The target is a bacterial toxin, or possibly one domain of it: MAFFLTKKAKDDLKTIARYTHKEWGIRQRDNYLKQLDDVFFSLSIAPEKGLKCDYIRLNYRKFWVGRHIVFYLLIDNLDIEIVRILHESMDIEVHLG

The starting antibody Fv, numbered sequentially along its heavy (H:) and light (L:) chains: VH: EVQLVESGGGLVQPKGSLKLSCAASGFTFSDYAMNWVRQAPGKGLEWVARIWSEAFSYVTYYADSVKDRFTISRDDSQSMLYLQMNNLKTEDTAMYYCVRNFRGYWGQGTSVTVSS VL: DIQMTQSPASLSASVGETVTITCRASGNIKGRLAWFQQKQGKSPQLLVYNANKLKDGVPSRFSGSGSGTQYSLKINSLQPEDFGSYYCQHYSSDSWTFGGGTKLEIK

A model of the two together, with the target as the first chain:
């Protein structure tokens, strides 16, 4: 049922929130944060929705949300850990490595 | 162990104000969205408000019945959740519960009675 | 937005009976539903989450089912400790909505 964010994922989310607020205002920031939360919850229910990316780290999965990619792993059969939330244009190996 | 302990309830007159507190322990408070839920005597459960974690920019949401009268807030350094209640009405009389997102953790509640 | 209609409002049953409590949502809630038990004078306790997932430590005689707008809690072989009030809850990113409750009393 639960999802948890790593320290880096929390920082990613704060950065996304600041950027979205600056560029589009508080309403759009809140809407995008809600979209991310809805996705995190959906992945906690059905983790197989994300693509395996074992080539980066074993048991990591990725899922697309808007202009970002959510990287996560299963902690057990009930929980997921959100590892990173990276913009689609970022070098994934540098930021996950 | 996860514990949520509410305080600050009491008897207050209509149009008065009251501030509820909830002390959290046994988990990393700053990681969780927190809620207030109330229950009028002999009645069902009513969600009141939510505040998200810092990672979600502390976004707040309110039930229509309390919007613009109640303010939810948190102090992550002290692991405290608050509910400032202004312009109280007799229909706000209830047991108020502090509730963590995920896994069904509820406090024991604090009683608020709004009566002249 | 989403309203939860819970039925019945009250129910009398004997130890050993099987009972079912239902919740109808005003729109598709995609299984984002929990069931709570509240004994008199106590805080609500989570039984089932995500429509059909049993919380650890909850007896297997409890089960949840449903999808879309229709959800049910089934209690097989009622025990004395099962009497009390039951609530369904829809949860979303911005709000929670509870059903009106079902009071389960011993016959």
């Amino acid at each position: 049922m639960a999802f948890f964010l790593t320290k880096k994922a929390k920082d990613d989310l704060k950065t996304i929130a600041r950027y979205t607020h600056k560029e589009w205002g508080i309403r759009q920031r809140d809407n995008y944060l809600k979209q991310l939360d809805d996705v995190f919850f959906s992945l906690s229910i059905a983790p197989e929705k994300g693509l395996k990316c074992d080539y980066i780290r074993l048991n990591y999965r990725k899922f697309w949300v808007g202009r970002h990619i959510v990287f996560y792993l299963l902690i057990d059969n009930l929980d997921i850990e959100i590892v990173r939330i990276l913009h689609e244009s970022m070098d994934i190996e540098v930021h996950l490595g | 162990e996860v514990q949520l302990v509410e305080s600050g309830g009491g008897l207050v007159q209509p149009k008065g104000s009251l501030k509820l507190s909830c002390a959290a322990s046994g988990f990393t408070f700053s990681d969780y969205a927190m809620n207030w839920v109330r229950q009028a005597p002999g009645k069902g459960l009513e969600w009141v408000a939510r505040i998200w974690s810092e990672a979600f920019s502390y976004v707040t949401y309110y039930a229509d019945s309390v919007k613009d009268r109640f303010t939810i807030s948190r102090d992550d350094s002290q692991s405290m959740l608050y509910l400032q209640m202004n312009n109280l009405k007799t229909e706000d009389t209830a047991m108020y519960y502090c509730v963590r997102n995920f896994r069904g953790y509820w406090g024991q509640g604090t009683s608020v009675t709004v009566s002249s | 937005d989403i309203q939860m209609t819970q039925s019945p409002a009250s129910l009398s049953a004997s130890v050993g009976e099987t009972v079912t409590i239902t919740c109808r949502a005003s729109g598709n809630i995609k299984g984002r539903l929990a069931w709570f038990q509240q004994k008199q004078g106590k805080s609500p306790q989570l039984l089932v989450y995500n429509a059909n997932k049993l919380k650890d430590g909850v007896p297997s005689r409890f089960s949840g089912s449903g999808s879309g707008t229709q959800y049910s809690l089934k209690i097989n072989s009622l025990q004395p400790e099962d009497f009390g009030s039951y609530y369904c809850q829809h949860y979303s990113s911005d709000s929670w909505t509870f059903g009106g409750g079902t009071k389960l009393e011993i016959k």

Every structure here, and every gain, loss or tie, was computed rather than measured.

## Trial 1

The first changes were H:F56M/H:V59I/L:R32F. In CDR-H2, H:F56 had packed against target residues F3, L13, D37 and F40 (target residues carry no prefix), and H:V59 against D30. L:R32, in CDR-L1, had lain against F41 and held D38 through a salt bridge and a hydrogen bond to its backbone.

The modelled interaction got much weaker, and the starting design remained the current lead. No reliable pose emerged. Losing both an aromatic ring from a largely hydrophobic patch and the charge partner of D38 may have been too much.

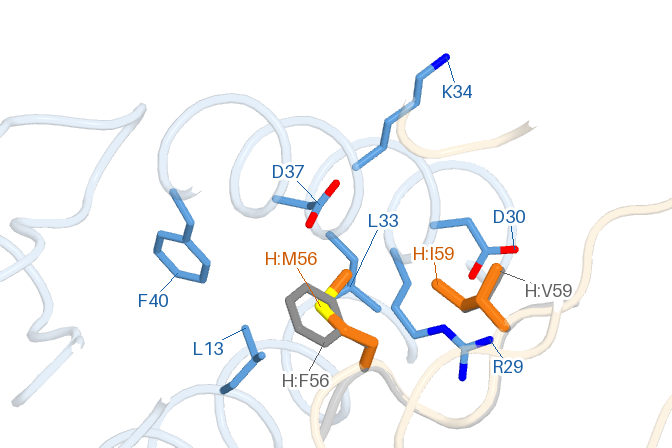
H:F56M/H:V59I on the earlier pose near L13, D30, D37 and F40, with old side chains gray, new ones orange and target residues blue. Each close-up shows one of several predicted models, with close polar atoms joined by dashes; a bond that most other predictions lack is treated as absent in the text.

## Trial 2

Next came H:D31S/H:S57D/L:Y49I. H:D31, in CDR-H1, had formed a salt bridge with K10. H:S57 had only grazed A17, R29 and L33, and the framework residue L:Y49 had rested on M1.

This set was predicted to destabilize the complex severely, and the antibody could not be placed with confidence. Serine cannot replace an ionic pair, which is one possible cause among the three changes.

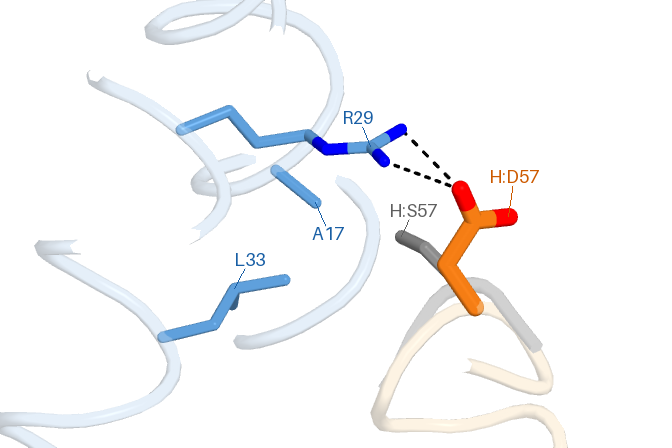
H:S57D beside A17, R29 and L33.

## Trial 3

In H:E54K/H:F56Y/L:Y91F, the original H:E54 had packed against K14 and paired with its charge. H:F56 had occupied the hydrophobic patch, and L:Y91, in CDR-L3, had leaned on F41.

The modelled interaction weakened sharply, leaving no trustworthy pose. Lysine facing K14 would turn attraction into repulsion, and tyrosine at H:56 would bring a hydroxyl into mostly nonpolar surroundings. Either could have contributed.

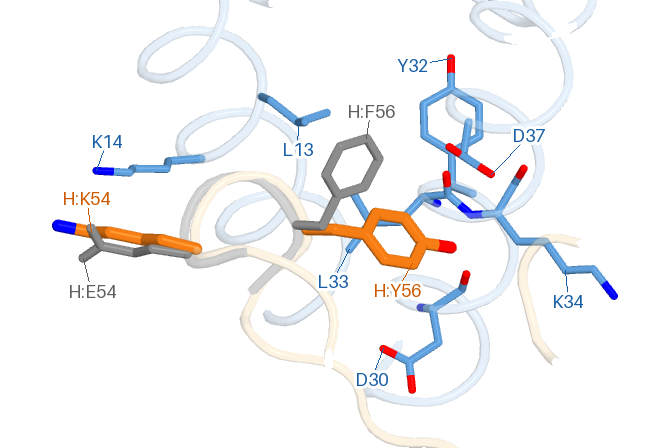
H:E54K/H:F56Y on the earlier pose near L13, K14, L33 and D37.

## Trial 4

H:Y32P's neighbors in the sequence were left alone here, and the changes were H:Y32R/H:F56P/L:N50S. H:Y32 had brushed F4, H:F56 had contacted the patch around L13 and F40, and L:N50, in CDR-L2, had packed on I45.

A large destabilization was predicted, with no dependable binding geometry. Proline covers less surface than phenylalanine and restricts the backbone, so it may have disturbed both the packing and the shape of CDR-H2.

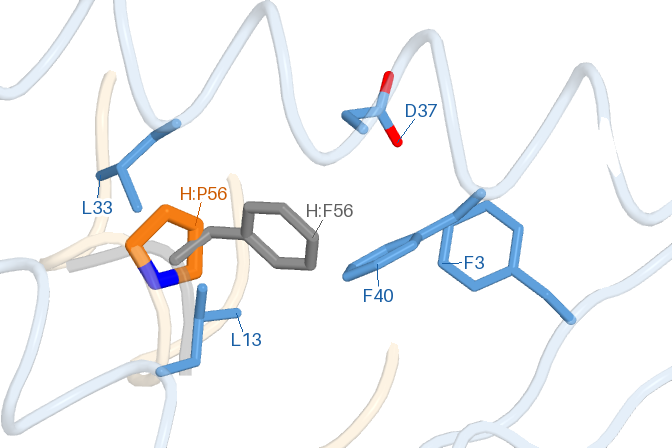
H:F56P on the earlier pose, with F3, L13, L33, D37 and F40.

## Trial 5

This trial combined H:Y32P/H:A55S/L:Y49F. The old side chains had touched F4 faintly, K10 and M1, respectively.

The modelled interaction became far weaker, and the pose was too uncertain to interpret. The old contacts explain little, since two of the substitutions were conservative. Proline may have distorted CDR-H1 next to the H:D31 salt bridge.

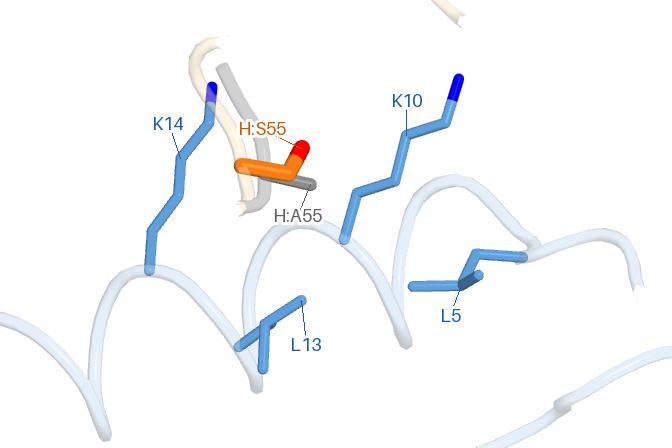
H:A55S among L5, K10, L13 and K14.

## Trial 6

The changes were H:N101D/L:K53R/L:Y91F. Neither H:N101 in CDR-H3 nor L:K53 in CDR-L2 had kept a steady contact with the target, while L:Y91 had packed on F41.

The modelled interaction got stronger, and this variant became the current lead. L:R53 reached L78, L:F91 stayed on F41, and H:D101 remained clear of the target. Elsewhere, L:R32 gained a salt bridge with D37, L:N50 met F41, and H:F102 moved from F3 to F4. Arginine's longer reach and a less polar ring beside F41 may both have helped, but their effects were not separated.

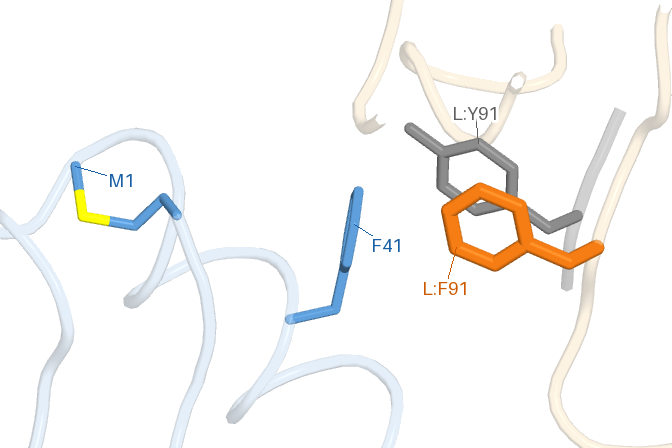
L:Y91F with M1 and F41.

## Trial 7

H:R103P/L:K30D/L:S92K replaced a CDR-H3 arginine that had paired with D79, a lysine that had skimmed F41 and I45, and a serine with no lasting target contact.

The modelled interaction was essentially unchanged, so the current lead stayed. H:P103 and L:K92 made no steady contacts, and L:D30 just reached I45. L:R32 traded its D37 salt bridge for a hydrogen bond to the D38 backbone, and H:F102 left F4. The D79 pairing therefore looked dispensable, unless the other changes offset its loss.

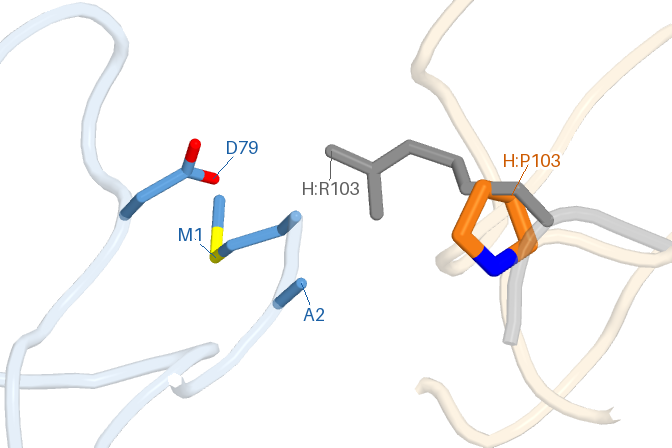
H:R103P near M1, A2 and D79.

## Trial 8

Of the positions in H:G104S/L:G31N/L:S92K, only L:G31 had touched the target, and then just lightly at F41.

The combination was predicted to stabilize the complex and was carried forward. L:N31 grazed I45, while H:S104 and L:K92 had no steady partners. H:F56 and H:F102 picked up F3 and released L33 and F4, respectively. L:R32 again exchanged D37 for the D38 backbone.

Direct contacts do not account for the gain. Replacing two flexible glycines may have steadied the loops, since L:S92K had brought no net benefit in its previous combination.

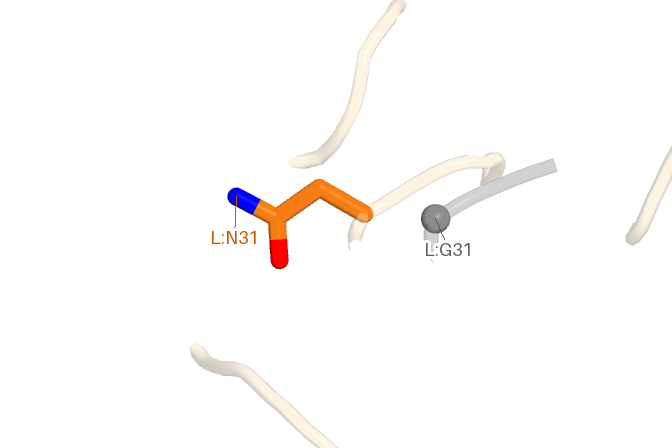
Close-up of L:G31N, with no target residue near enough to be drawn.

## Trial 9

The single change L:D94T altered a CDR-L3 aspartate that had packed against K34 and formed a salt bridge with it.

The modelled interaction got weaker, and the change was dropped. Threonine still packed on K34 but could not pair with its charge. The hydrogen bonds from L:R32 to S42 and from L:S93 to D37 also disappeared, as did L:N50's contact with M1. The negative charge probably helped hold this part of the light chain in position.

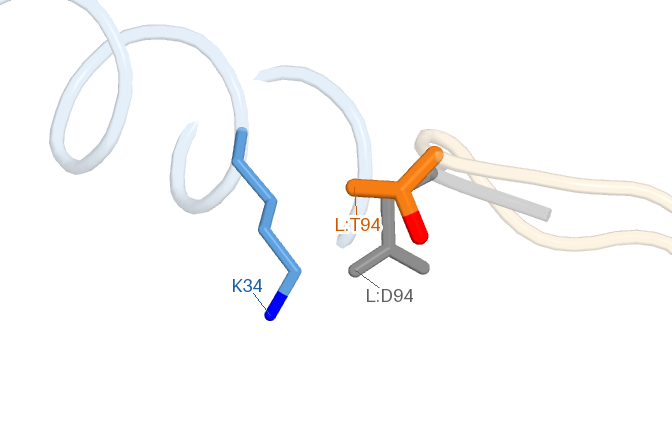
L:D94T beside K34.

## Trial 10

In H:F56G/L:Y49W/L:F91L, the outgoing rings had packed on the F3/L13/D37/F40 patch, M1 and F41, respectively.

These changes were predicted to destabilize the complex greatly, and no convincing pose was found. Glycine would leave the patch uncovered, leucine offers F41 no aromatic face, and tryptophan might crowd M1. Their individual costs remained unknown.

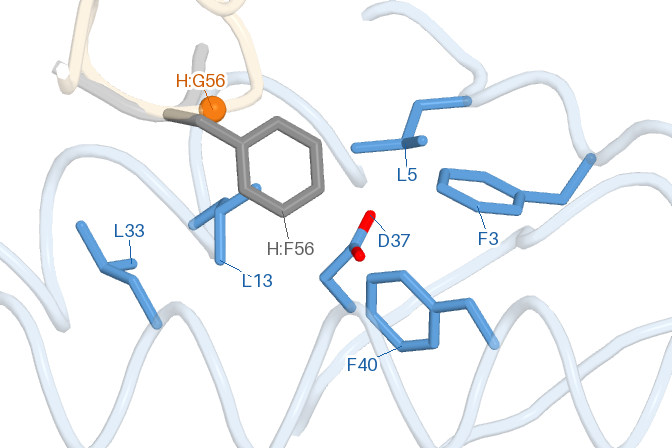
H:F56G on the earlier pose, with F3, L5, L13, L33, D37 and F40.

## Trial 11

H:W52S, made alone, shortened a large CDR-H2 side chain that had packed against L33, K34 and D37.

The modelled interaction strengthened, giving a new current lead. Serine made no steady target contact, but nearby H:R50 formed a salt bridge with D37. L:S93 lost its hydrogen bond to D37 and gained one from its backbone to D38. The tryptophan had plausibly kept arginine away from D37, so giving up packing made room for a better charge match.

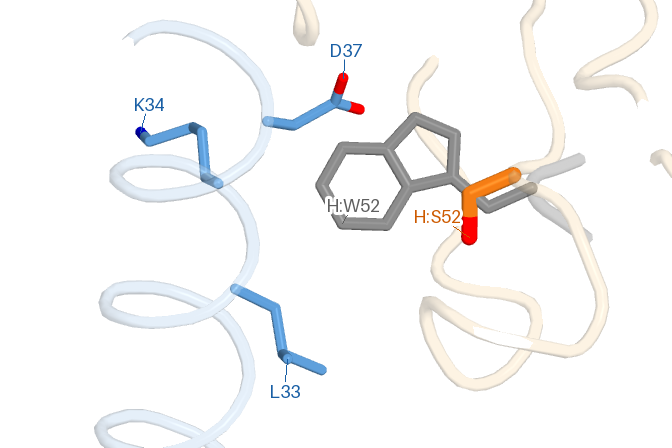
H:W52S facing L33, K34 and D37.

## Trial 12

The next set was H:R103I/L:R32L/L:S93D. H:R103 had paired with D79. L:R32 had engaged D38, packed on F41 and hydrogen-bonded to S42, while L:S93 had packed on D37 and hydrogen-bonded to D38.

The result was a much weaker modelled interaction. L:L32 packed on F41 and I45 without polar bonds, L:D93 hardly reached D38, and H:I103 had no steady partner. H:E54 lost K14 and L:D94 lost its packing on K34, although H:F56 added L36 and H:V59 added L33 and K34. Removing a positive charge and adding a negative one beside acidic D37 and D38 probably outweighed that extra packing.

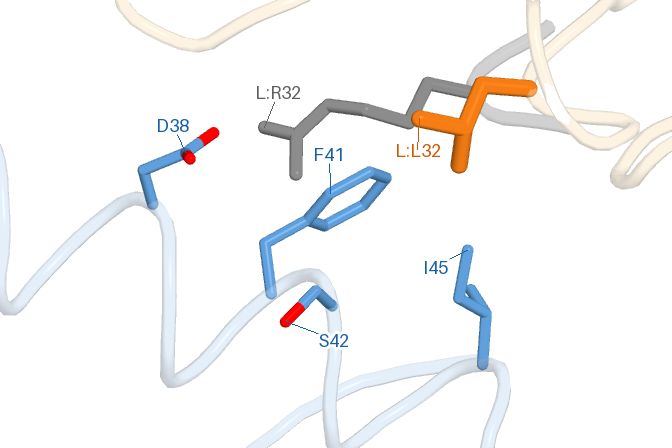
L:R32L with D38, F41, S42 and I45.

## Trial 13

Before H:R103H/L:Y49Q/L:R53N, H:R103 had paired with D79 and L:R53 had packed on L78. L:Y49 no longer touched the target consistently.

The predicted stability of the complex held about level, and the current lead was retained. L:N53 still packed on L78, while H:H103 and L:Q49 made no steady contacts. This again suggested that the D79 salt bridge mattered little, and that L78 did not require arginine.

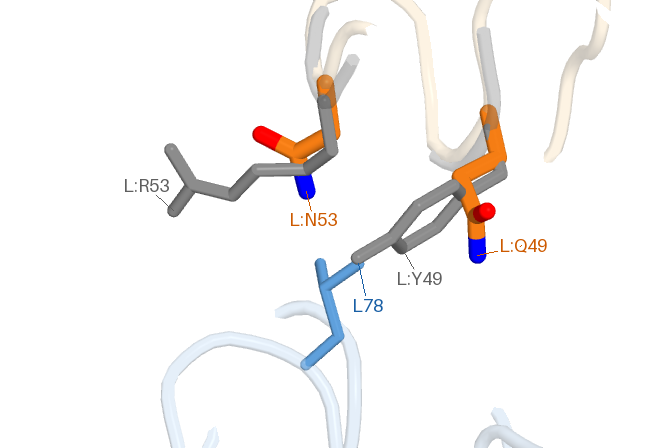
L:Y49Q/L:R53N near L78.

## Trial 14

H:A55M/H:R103I/L:S93H replaced the alanine against K10, the arginine paired with D79, and the serine beside D37 and D38.

A marked destabilization was predicted, and the pose shifted. H:M55 packed on L5 and K10. L:H93 packed on D37, D38 and F41 and kept a hydrogen bond to D38, while H:I103 had no steady contact. H:V59 gained L33 and K34, and the H:T60 backbone bonded to K34. However, the salt bridges from H:D31 to K10 and H:R50 to D37 broke, and H:E54 stopped packing on K14.

The larger side chains at H:55 and L:93 may have pushed the partners out of register. H:R103I, shared with trial 12, could not be ruled out either.

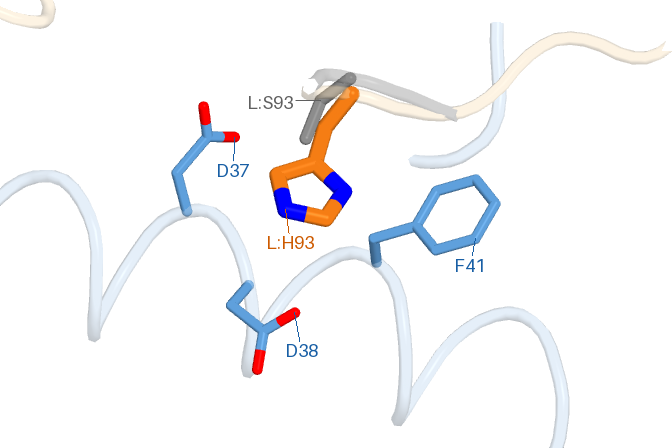
L:S93H with D37, D38 and F41, the old binder laid onto the new pose.

## Trial 15

In H:R50N/H:F56Y/L:S93N, the old residues had supplied the D37 salt bridge, the packing around F3, L13 and F40, and hydrogen bonds to D38, respectively.

The modelled interaction got far weaker, with no credible pose. Asparagine at H:50 lacks arginine's charge and reach, and the added hydroxyl at H:56 may again have suited the hydrophobic patch poorly.

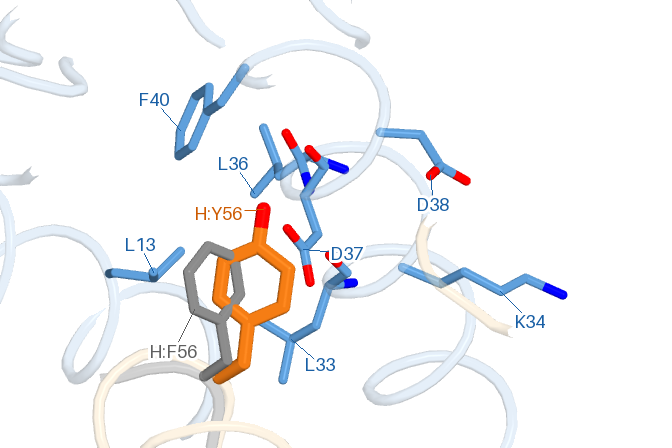
H:F56Y on the earlier pose near L13, L33, D37, D38 and F40.

## What the predictions favor

The best design came from trial 11 and carried H:W52S/H:N101D/H:G104S/L:G31N/L:K53R/L:Y91F/L:S92K. Its modelled interaction was far stronger than the starting design's, with a confidently predicted interface.

Its sequence: VH: EVQLVESGGGLVQPKGSLKLSCAASGFTFSDYAMNWVRQAPGKGLEWVARISSEAFSYVTYYADSVKDRFTISRDDSQSMLYLQMNNLKTEDTAMYYCVRDFRSYWGQGTSVTVSS VL: DIQMTQSPASLSASVGETVTITCRASGNIKNRLAWFQQKQGKSPQLLVYNANRLKDGVPSRFSGSGSGTQYSLKINSLQPEDFGSYYCQHFKSDSWTFGGGTKLEIK

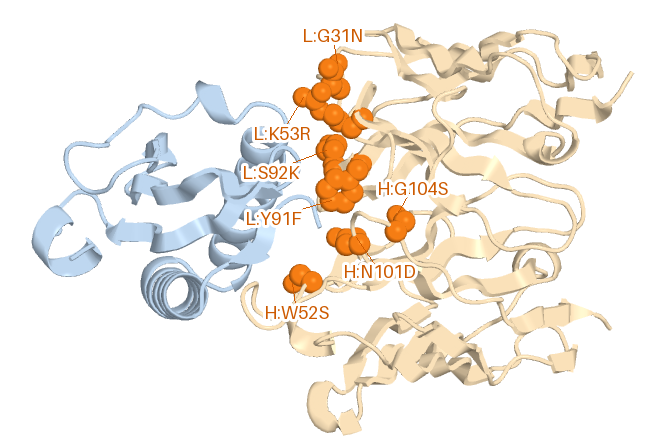
The whole final complex, with the target pale blue, the binder pale orange and side chains that differ from the start as orange spheres.

The predictions favor matching the charges on the target's helices: acidic H:D31, H:E54 and L:D94 opposite K10, K14 and K34, and arginines at H:50 and L:32 opposite D37 and D38. The clearest evidence, from single changes, supports an acid at L:94 and a small residue at H:52, which appears to give H:R50 access to D37.

They also favor phenylalanine at H:56 against F3, L13 and F40, and an aromatic ring at L:91 against F41. Every replacement of H:F56 accompanied a large predicted loss, though always alongside other changes. The contacts with L78 and D79 seem more forgiving. The changes to avoid, on this computed evidence, are like charges facing each other, extra bulk at H:55 or L:93, and hydrophobic packing gained at the cost of the helices' salt bridges.